Interviewer: A tyrosine on a helix of the target, a DUF2846 domain-containing protein from Amycolatopsis, sits among the side chains of a 64-residue helical minibinder.

The target reads: MTDTSEVRPLEPRQLKWSARRKLRKARREGRTGLLAYAVIPSSNRNGYRYLRFVYVREGRRQLYAGSVDDRSVRWVDLPPGTHRLDFVVSGAGKEVALHREITLEPRQVLVSWCYTTYSVKPFDRHPRPNRWYIGVLDPPPREG

The starting binder reads: FEISKEEYQRLKKEYEPLLEELFKRKGKKLTEKELTFYLKAIKLMIRKGESKKKIIKVLKYYLS

The predicted pose of the binder on its target:
Amino acid sequence: MTDTSEVRPLEPRQLKWSARRKLRKARREGRTGLLAYAVIPSSNRNGYRYLRFVYVREGRRQLYAGSVDDRSVRWVDLPPGTHRLDFVVSGAGKEVALHREITLEPRQVLVSWCYTTYSVKPFDRHPRPNRWYIGVLDPPPREG
Amino acid sequence: FEISKEEYQRLKKEYEPLLEELFKRKGKKLTEKELTFYLKAIKLMIRKGESKKKIIKVLKYYLS
């Protein structure tokens, strides 16, 4: 494993509380879009938490940007259809990107969050990969 | 995370010599992209209340 990212299946119960609240709001409003955030461990010894930036991009459009200074969950409206997205971690002056083509049906929500590693040193022999959790969630069944 | 033009130039004047030296110790040249990354991180450390002594220690360890 070197400067790579791993993708894990999204499990809704793993979402932090504020993300779950924003998801419920988007669902009530019938919205289609991206729910994004990052987890940057607060216990980074040696100050490494300051040396991580997380992005989600669609071409030149930056849909999400996160750092230790701004960890808030972000909602971004996206139209139904196919989106070519980049999921990016910036560290050591380098960007490591996942490139994904994701198709959204109406009222689906793409959820993405990244758990950044403790260390991504520019000259490290054995860097640990960042972990992404990415999934498309269907809207709940409507109740009459 | 944003950095203003004025702030960028101020932090660059203060920290670029150190960053260049740390890269030189590894036989590497500091690119403009890398400089921008480190200056953003330094601004973040300052905003979070880290001392200059601590910021330098973090950079020296990270680039060792």

Designer: That is target Tyr50. All structures and binding outcomes here are computational estimates, and none has been measured.

Interviewer: True or false: relative to the start, L44F, R47Q and Y62F favor binding.

Designer: False; they are predicted to disfavor it. No reliable pose emerges, so the cause is unclear. Chemically, binder Gln47 cannot keep the salt bridge to target Asp69, and binder Phe62 lacks a hydroxyl for bonding to the target backbone.

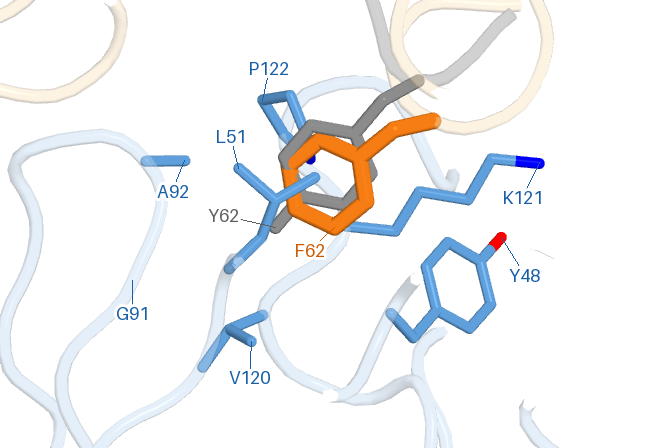
Y62F, old side chain gray and new orange, with target residues in blue, including Tyr48, Ala92 and Val120. These views use one predicted model apiece and draw its polar contacts as dashes; the discussion ignores those that don't recur across predictions.

Interviewer: Does the candidate with E34V, Y38F and L44M gain or lose affinity?

Designer: It loses predicted affinity. The original residues, all on the binder's second helix, touch target Gly93, Leu51 and the Tyr50 region respectively. Without a dependable pose, no single replacement can be blamed.

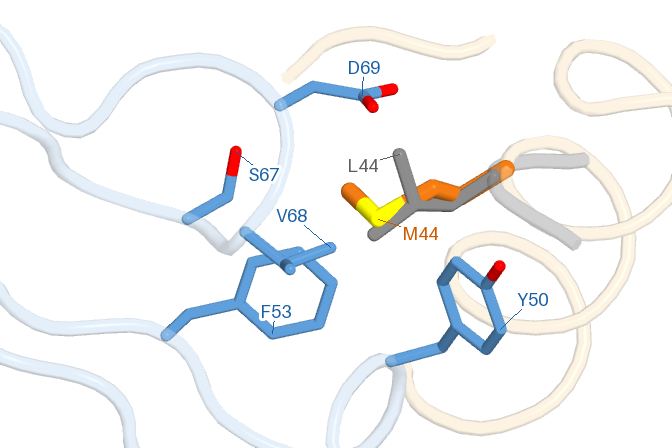
L44M beside target Tyr50, Phe53, Val68 and Asp69.

Interviewer: Do E34R, E50T and Y62H make a better or a worse binder?

Designer: A worse one, as modelled. Binder Glu50 originally hydrogen-bonds to target Tyr50, and binder Tyr62 to the backbone of target Ala92 and Val120. Shorter side chains may not reach, though this candidate's placement is uncertain.

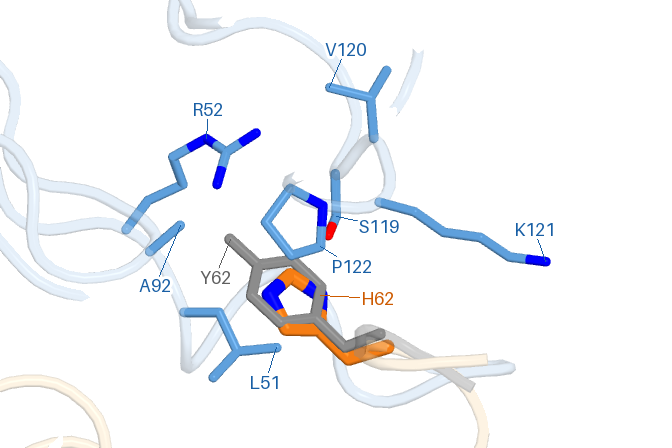
Y62H near target Leu51, Ala92, Val120 and Pro122.

Interviewer: Tell me if Y38F alone compromises binding.

Designer: No, predicted binding is intact. Either ring rests against target Leu51, suggesting the hydroxyl is dispensable, although binder Ala41 loses touch with that leucine. The start remains the best design so far.

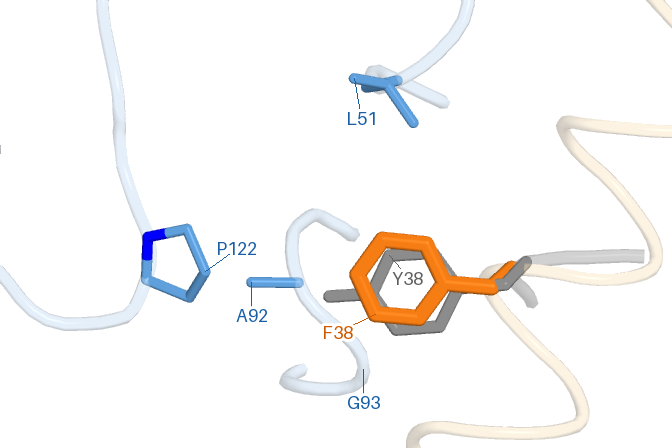
Y38F with target Leu51, Ala92, Gly93 and Pro122.

Interviewer: Do F1Y, L44I and E50Y make the binder stickier?

Designer: No, it is expected to be less sticky. The replacements alter residues lying against target Phe53, Asp69 and Tyr50, but no trustworthy arrangement shows what the new ones do.

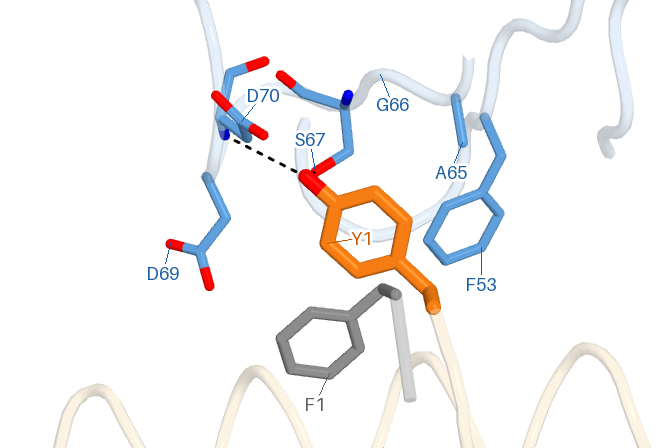
F1Y near target Phe53, Ser67 and Asp69.

Interviewer: True or false: Y61D favors binding.

Designer: True, by prediction. On the binder's third helix, Tyr61 leans against target Asn46 and Tyr48. Asp61 gives up the former but hydrogen-bonds to the latter, and its backbone bonds to target Tyr48 and Lys121. A small polar residue seems to suit this spot, and Y61D carries forward.

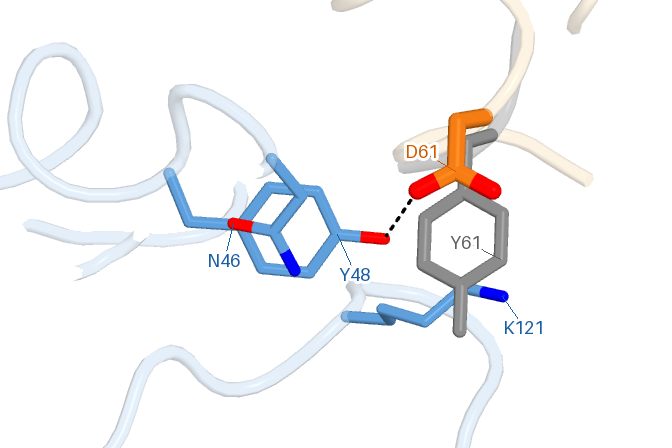
Y61D with target Asn46, Tyr48 and Lys121.

Interviewer: Explain whether adding F1M, R47K and K54R gains or loses affinity.

Designer: It gains computed affinity. Binder Met1 touches target Asp69 as well as Phe53, and binder Lys47 preserves the salt bridge to Asp69. Binder Arg54 extends lysine's hydrogen bonding from the backbone of target Arg45 to that of Asn44, plausibly through its broader guanidinium group. The credit cannot be divided, and all three are kept.

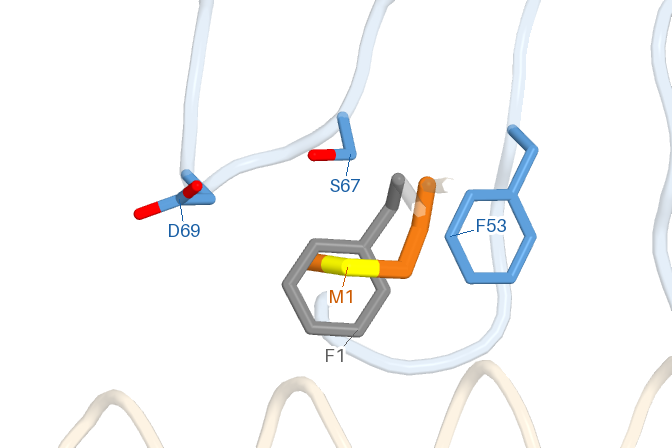
F1M beside target Phe53, Ser67 and Asp69.

Interviewer: Is the binder better or worse with F37L?

Designer: Far worse, in the prediction. Phe37, on the binder's second helix, spans target Leu51, Phe53 and the stretch from Ser90 to Gly93. Leucine retains only Ala92 and Gly93, and binder Ala41 also parts from target Phe53. This surface apparently needs a broad, flat ring, so Phe37 stays.

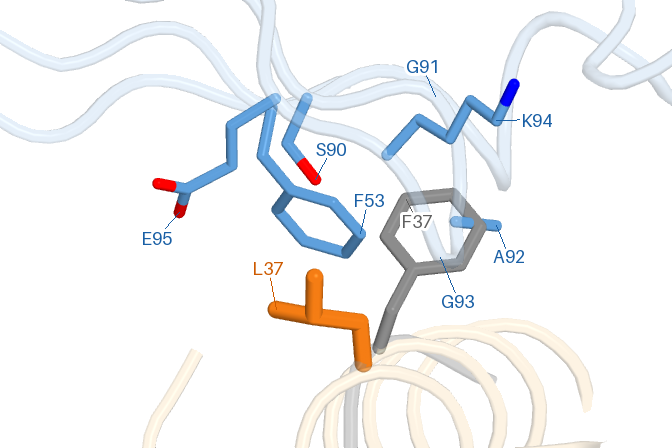
F37L against target Phe53 and Ser90 through Glu95.

Interviewer: Tell me whether M1A, Y38R and K47L compromise binding.

Designer: Yes, predicted binding suffers badly, with no credible pose. Binder Leu47 cannot pair with the charge of target Asp69, and binder Arg38 would bring a charge to nonpolar target Leu51. Either might contribute.

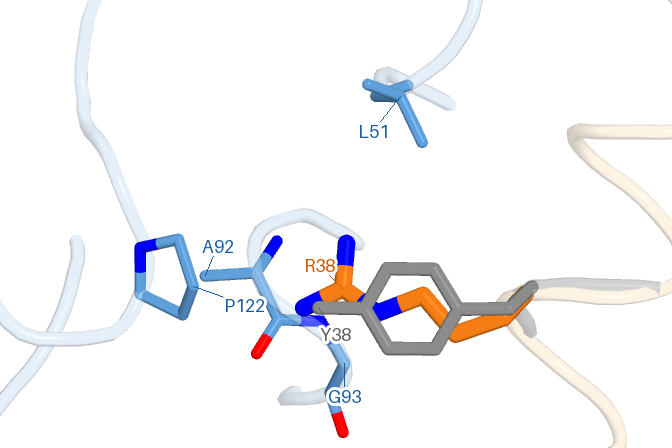
Y38R, laid onto the earlier design's pose, near target Leu51, Ala92 and Pro122.

Interviewer: Does L44I alone make the binder stickier?

Designer: No, about equally sticky in the model, so it is set aside. Isoleucine still meets target Tyr50, Phe53 and Asp69 but misses Val68. Binder Met1 lets go of target Phe53, and binder Arg54 of target Asn44, at little apparent cost.

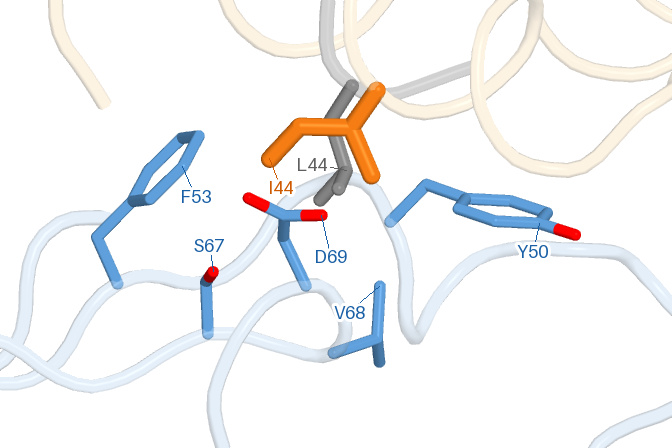
L44I among target Tyr50, Phe53, Val68 and Asp69.

Interviewer: True or false: K47R, D61Y and S64A favor binding over the best design so far.

Designer: False; they are predicted to disfavor it strongly. The salt bridge to target Asp69 survives, but binder Tyr61 forfeits the hydrogen bond to target Tyr48, and terminal Ala64 loses serine's bond to target Lys121. Binder Tyr62 leaves that lysine too, so this polar patch is the likely trouble.

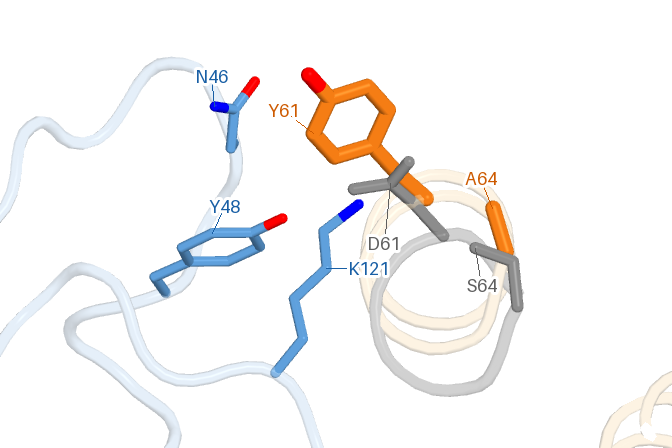
D61Y and S64A with target Asn46, Tyr48 and Lys121.

Interviewer: Is affinity gained or lost with L44K, V58G and S64F?

Designer: Much predicted affinity is lost, and the pose is unresolved. Binder Lys44 would put a charge by target Tyr50 and Phe53. Binder Gly58 has no side chain to cover target Gly47 and may loosen its own helix, while Phe64 lacks serine's hydroxyl.

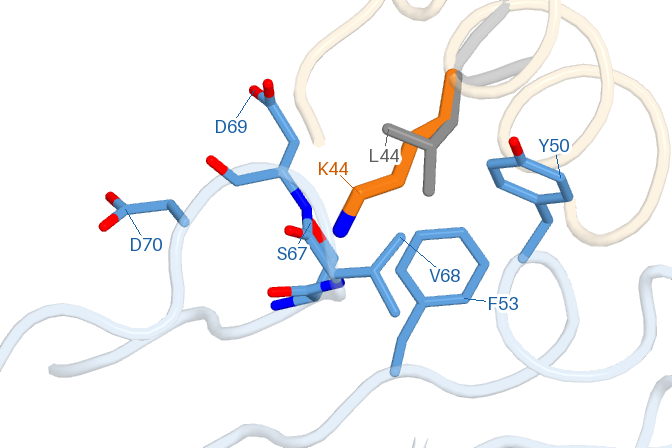
L44K, laid onto the earlier design's pose, near target Tyr50, Phe53 and Asp69.

Interviewer: Assess whether F37H, D61K and Y62F give a better or a worse binder.

Designer: A worse one, as computed. Binder His37 gains hydrogen bonds to the backbone of target Leu51 and Ala92 but packs less widely. Binder Lys61 holds target Tyr48 only through its own backbone, and binder Phe62 drops the bonds to target Ala92 and Val120. The gains seem not to cover the losses.

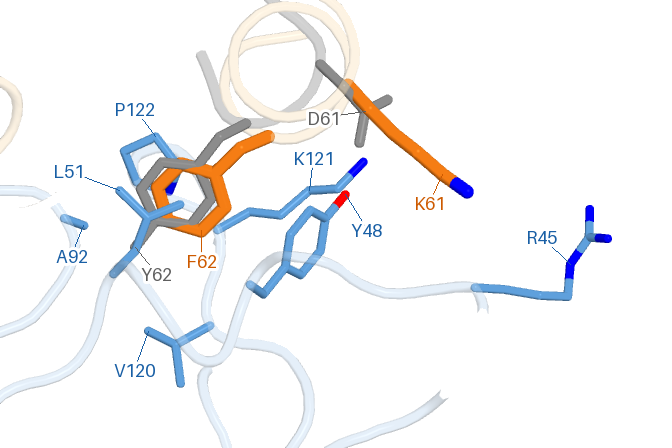
Y62F and D61K near target Tyr48, Ala92, Val120 and Lys121.

Interviewer: Tell me if K40Q compromises binding.

Designer: No, expected binding is about the same. Lys40, on the binder's second helix, only grazes target Phe53, whereas glutamine settles against it. Meanwhile binder Arg54 loses its bond to target Asn44. The replacement is not kept.

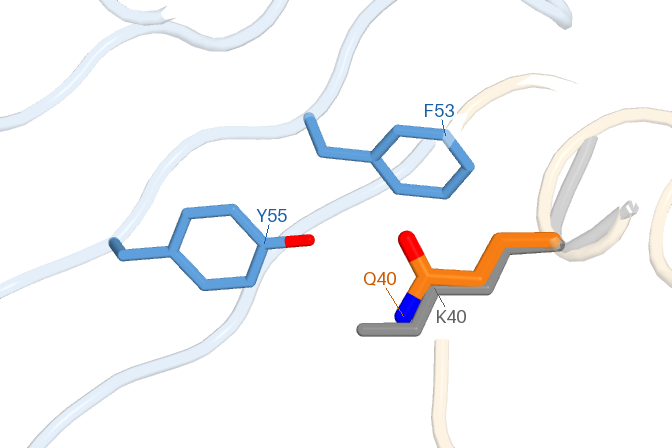
K40Q beside target Phe53 and Tyr55.

Interviewer: Is the binder stickier with F23M, K28Y and S64T?

Designer: No, less sticky, by prediction. Binder positions 23 and 28 both stay against target Phe123, but binder Thr64 merely brushes target Lys121, where serine makes a hydrogen bond. That loss is a plausible cause, though it is not isolated.

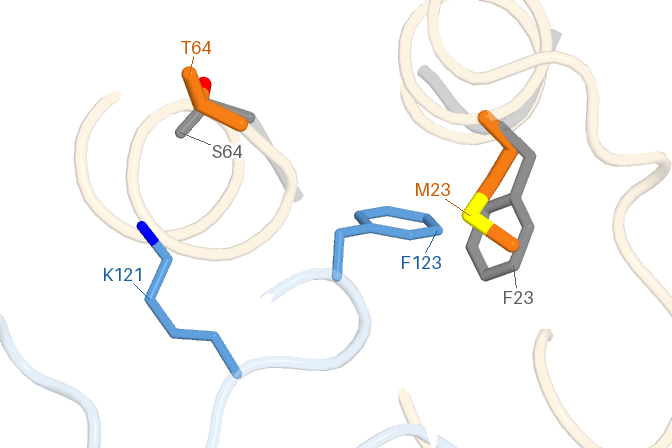
S64T and F23M with target Lys121 and Phe123.

Interviewer: True or false: K47E, D61K and Y62F favor binding.

Designer: False; modelled binding weakens. Binder Glu47 sets a negative charge beside target Asp69, probably turning attraction into repulsion. The side-chain hydrogen bonds at binder positions 61 and 62 also disappear, as does the bond from binder Ser64 to target Lys121.

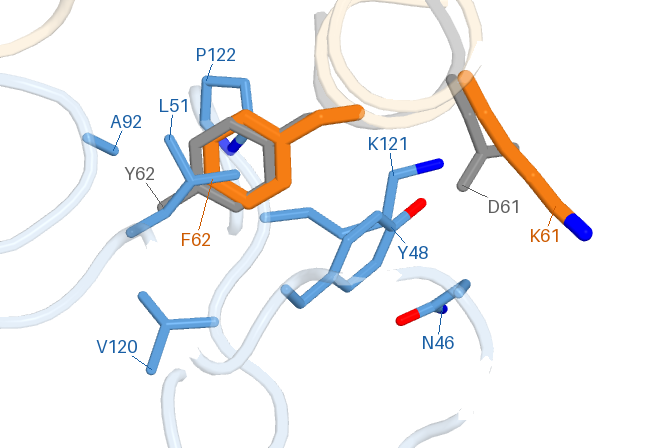
Y62F and D61K among target Asn46, Tyr48, Ala92 and Lys121.

Interviewer: Explain whether the candidate with K40R, A41I and S64D gains or loses affinity.

Designer: It loses predicted affinity by a wide margin. The binder's small Ala41 lies against target Leu51 and Phe53, where isoleucine might crowd the fit. With no reliable pose, that remains a guess.

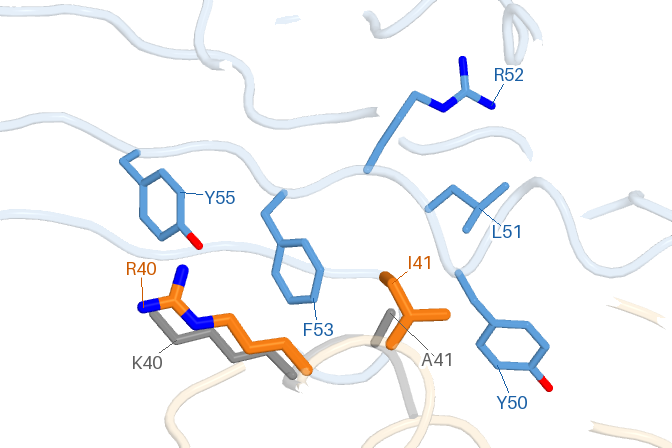
A41I and K40R near target Leu51, Phe53 and Tyr55.

Interviewer: Do F37Y, Y38F and K48T leave the binder better or worse?

Designer: Worse, in the model. Binder Tyr37 bonds to the backbone of target Leu51 and Ala92 but leaves Ser90, and binder Arg54 releases target Asn44. Binder Phe38 and Thr48 keep their partners, target Leu51 and Tyr50. Y38F is neutral alone in the starting design, which points to the other two, but the contacts offer no clear explanation.

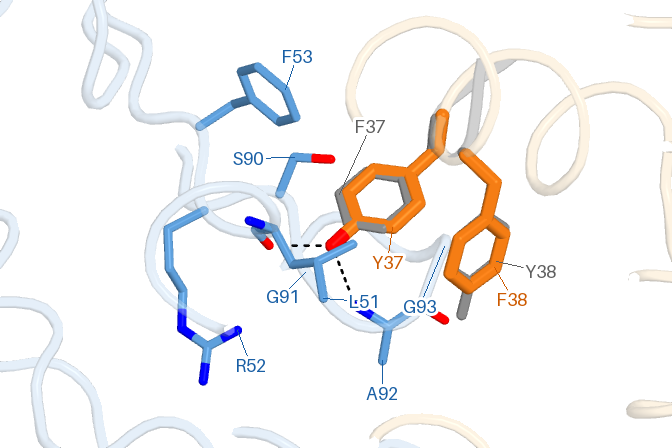
F37Y and Y38F with target Leu51, Phe53, Ser90 and Ala92.

Interviewer: Tell me whether F23M, L44I and V58I compromise binding.

Designer: They don't; they strengthen predicted binding and are kept. Binder Ile58 retains valine's contact with target Gly47 and also reaches Tyr50, while binder Met45 gains target Leu51. Binder Met23 stays on target Phe123, although Ile44 loses target Val68 and Met1 loses target Phe53. Fuller nonpolar packing around target Tyr50 may explain the gain, but V58I never appears alone.

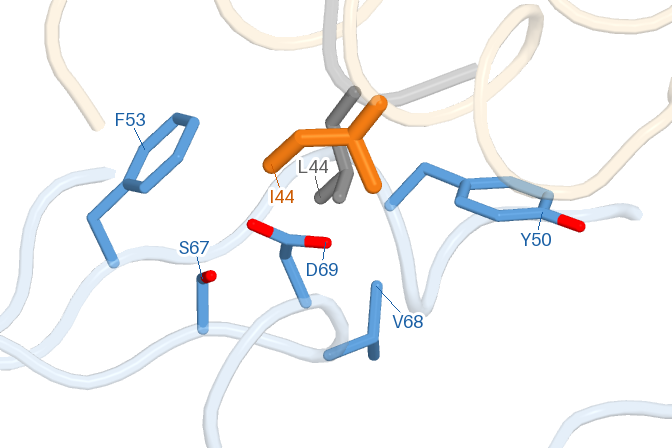
L44I beside target Tyr50, Phe53 and Asp69.

Interviewer: Which design is best overall?

Designer: The one carrying F1M, F23M, L44I, R47K, K54R, V58I and Y61D. It is predicted to bind far better than the start, with a confidently modelled interface.

Its sequence is: MEISKEEYQRLKKEYEPLLEELMKRKGKKLTEKELTFYLKAIKIMIKKGESKKRIIKILKDYLS

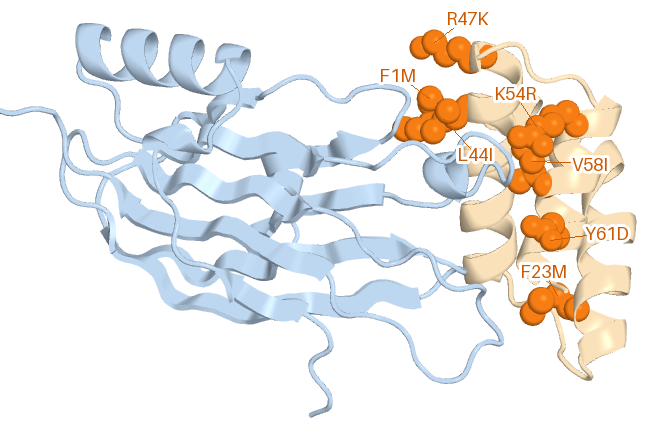
The whole final complex, target pale blue and binder pale orange, with side chains that differ from the start as orange spheres.

Interviewer: What does this target want from a binder?

Designer: The predictions favor a nonpolar center. The clearest case is binder Phe37, spread over target Leu51, Phe53 and Gly91 to Gly93. Around it, an aromatic ring at binder position 38, a small Ala41, leucine or isoleucine at 44, Met45 and Ile58 cover target Tyr50 and Leu51. Binder Met23 and Leu63 lie against target Phe123.

At the edges, they favor matched polar groups: a positive charge at binder position 47 for target Asp69, Arg54 for the target backbone at Arg45, Asp61 for target Tyr48, Tyr62 for the target backbone at Ala92, and Ser64 for target Lys121. Of these, only Asp61 is supported by a lone replacement.

They argue against shrinking binder Phe37 to leucine. More tentatively, since those replacements come in groups, they discourage charges in the nonpolar center, an acid facing target Asp69, extra bulk at binder position 41, and giving up binder Tyr62 or Ser64.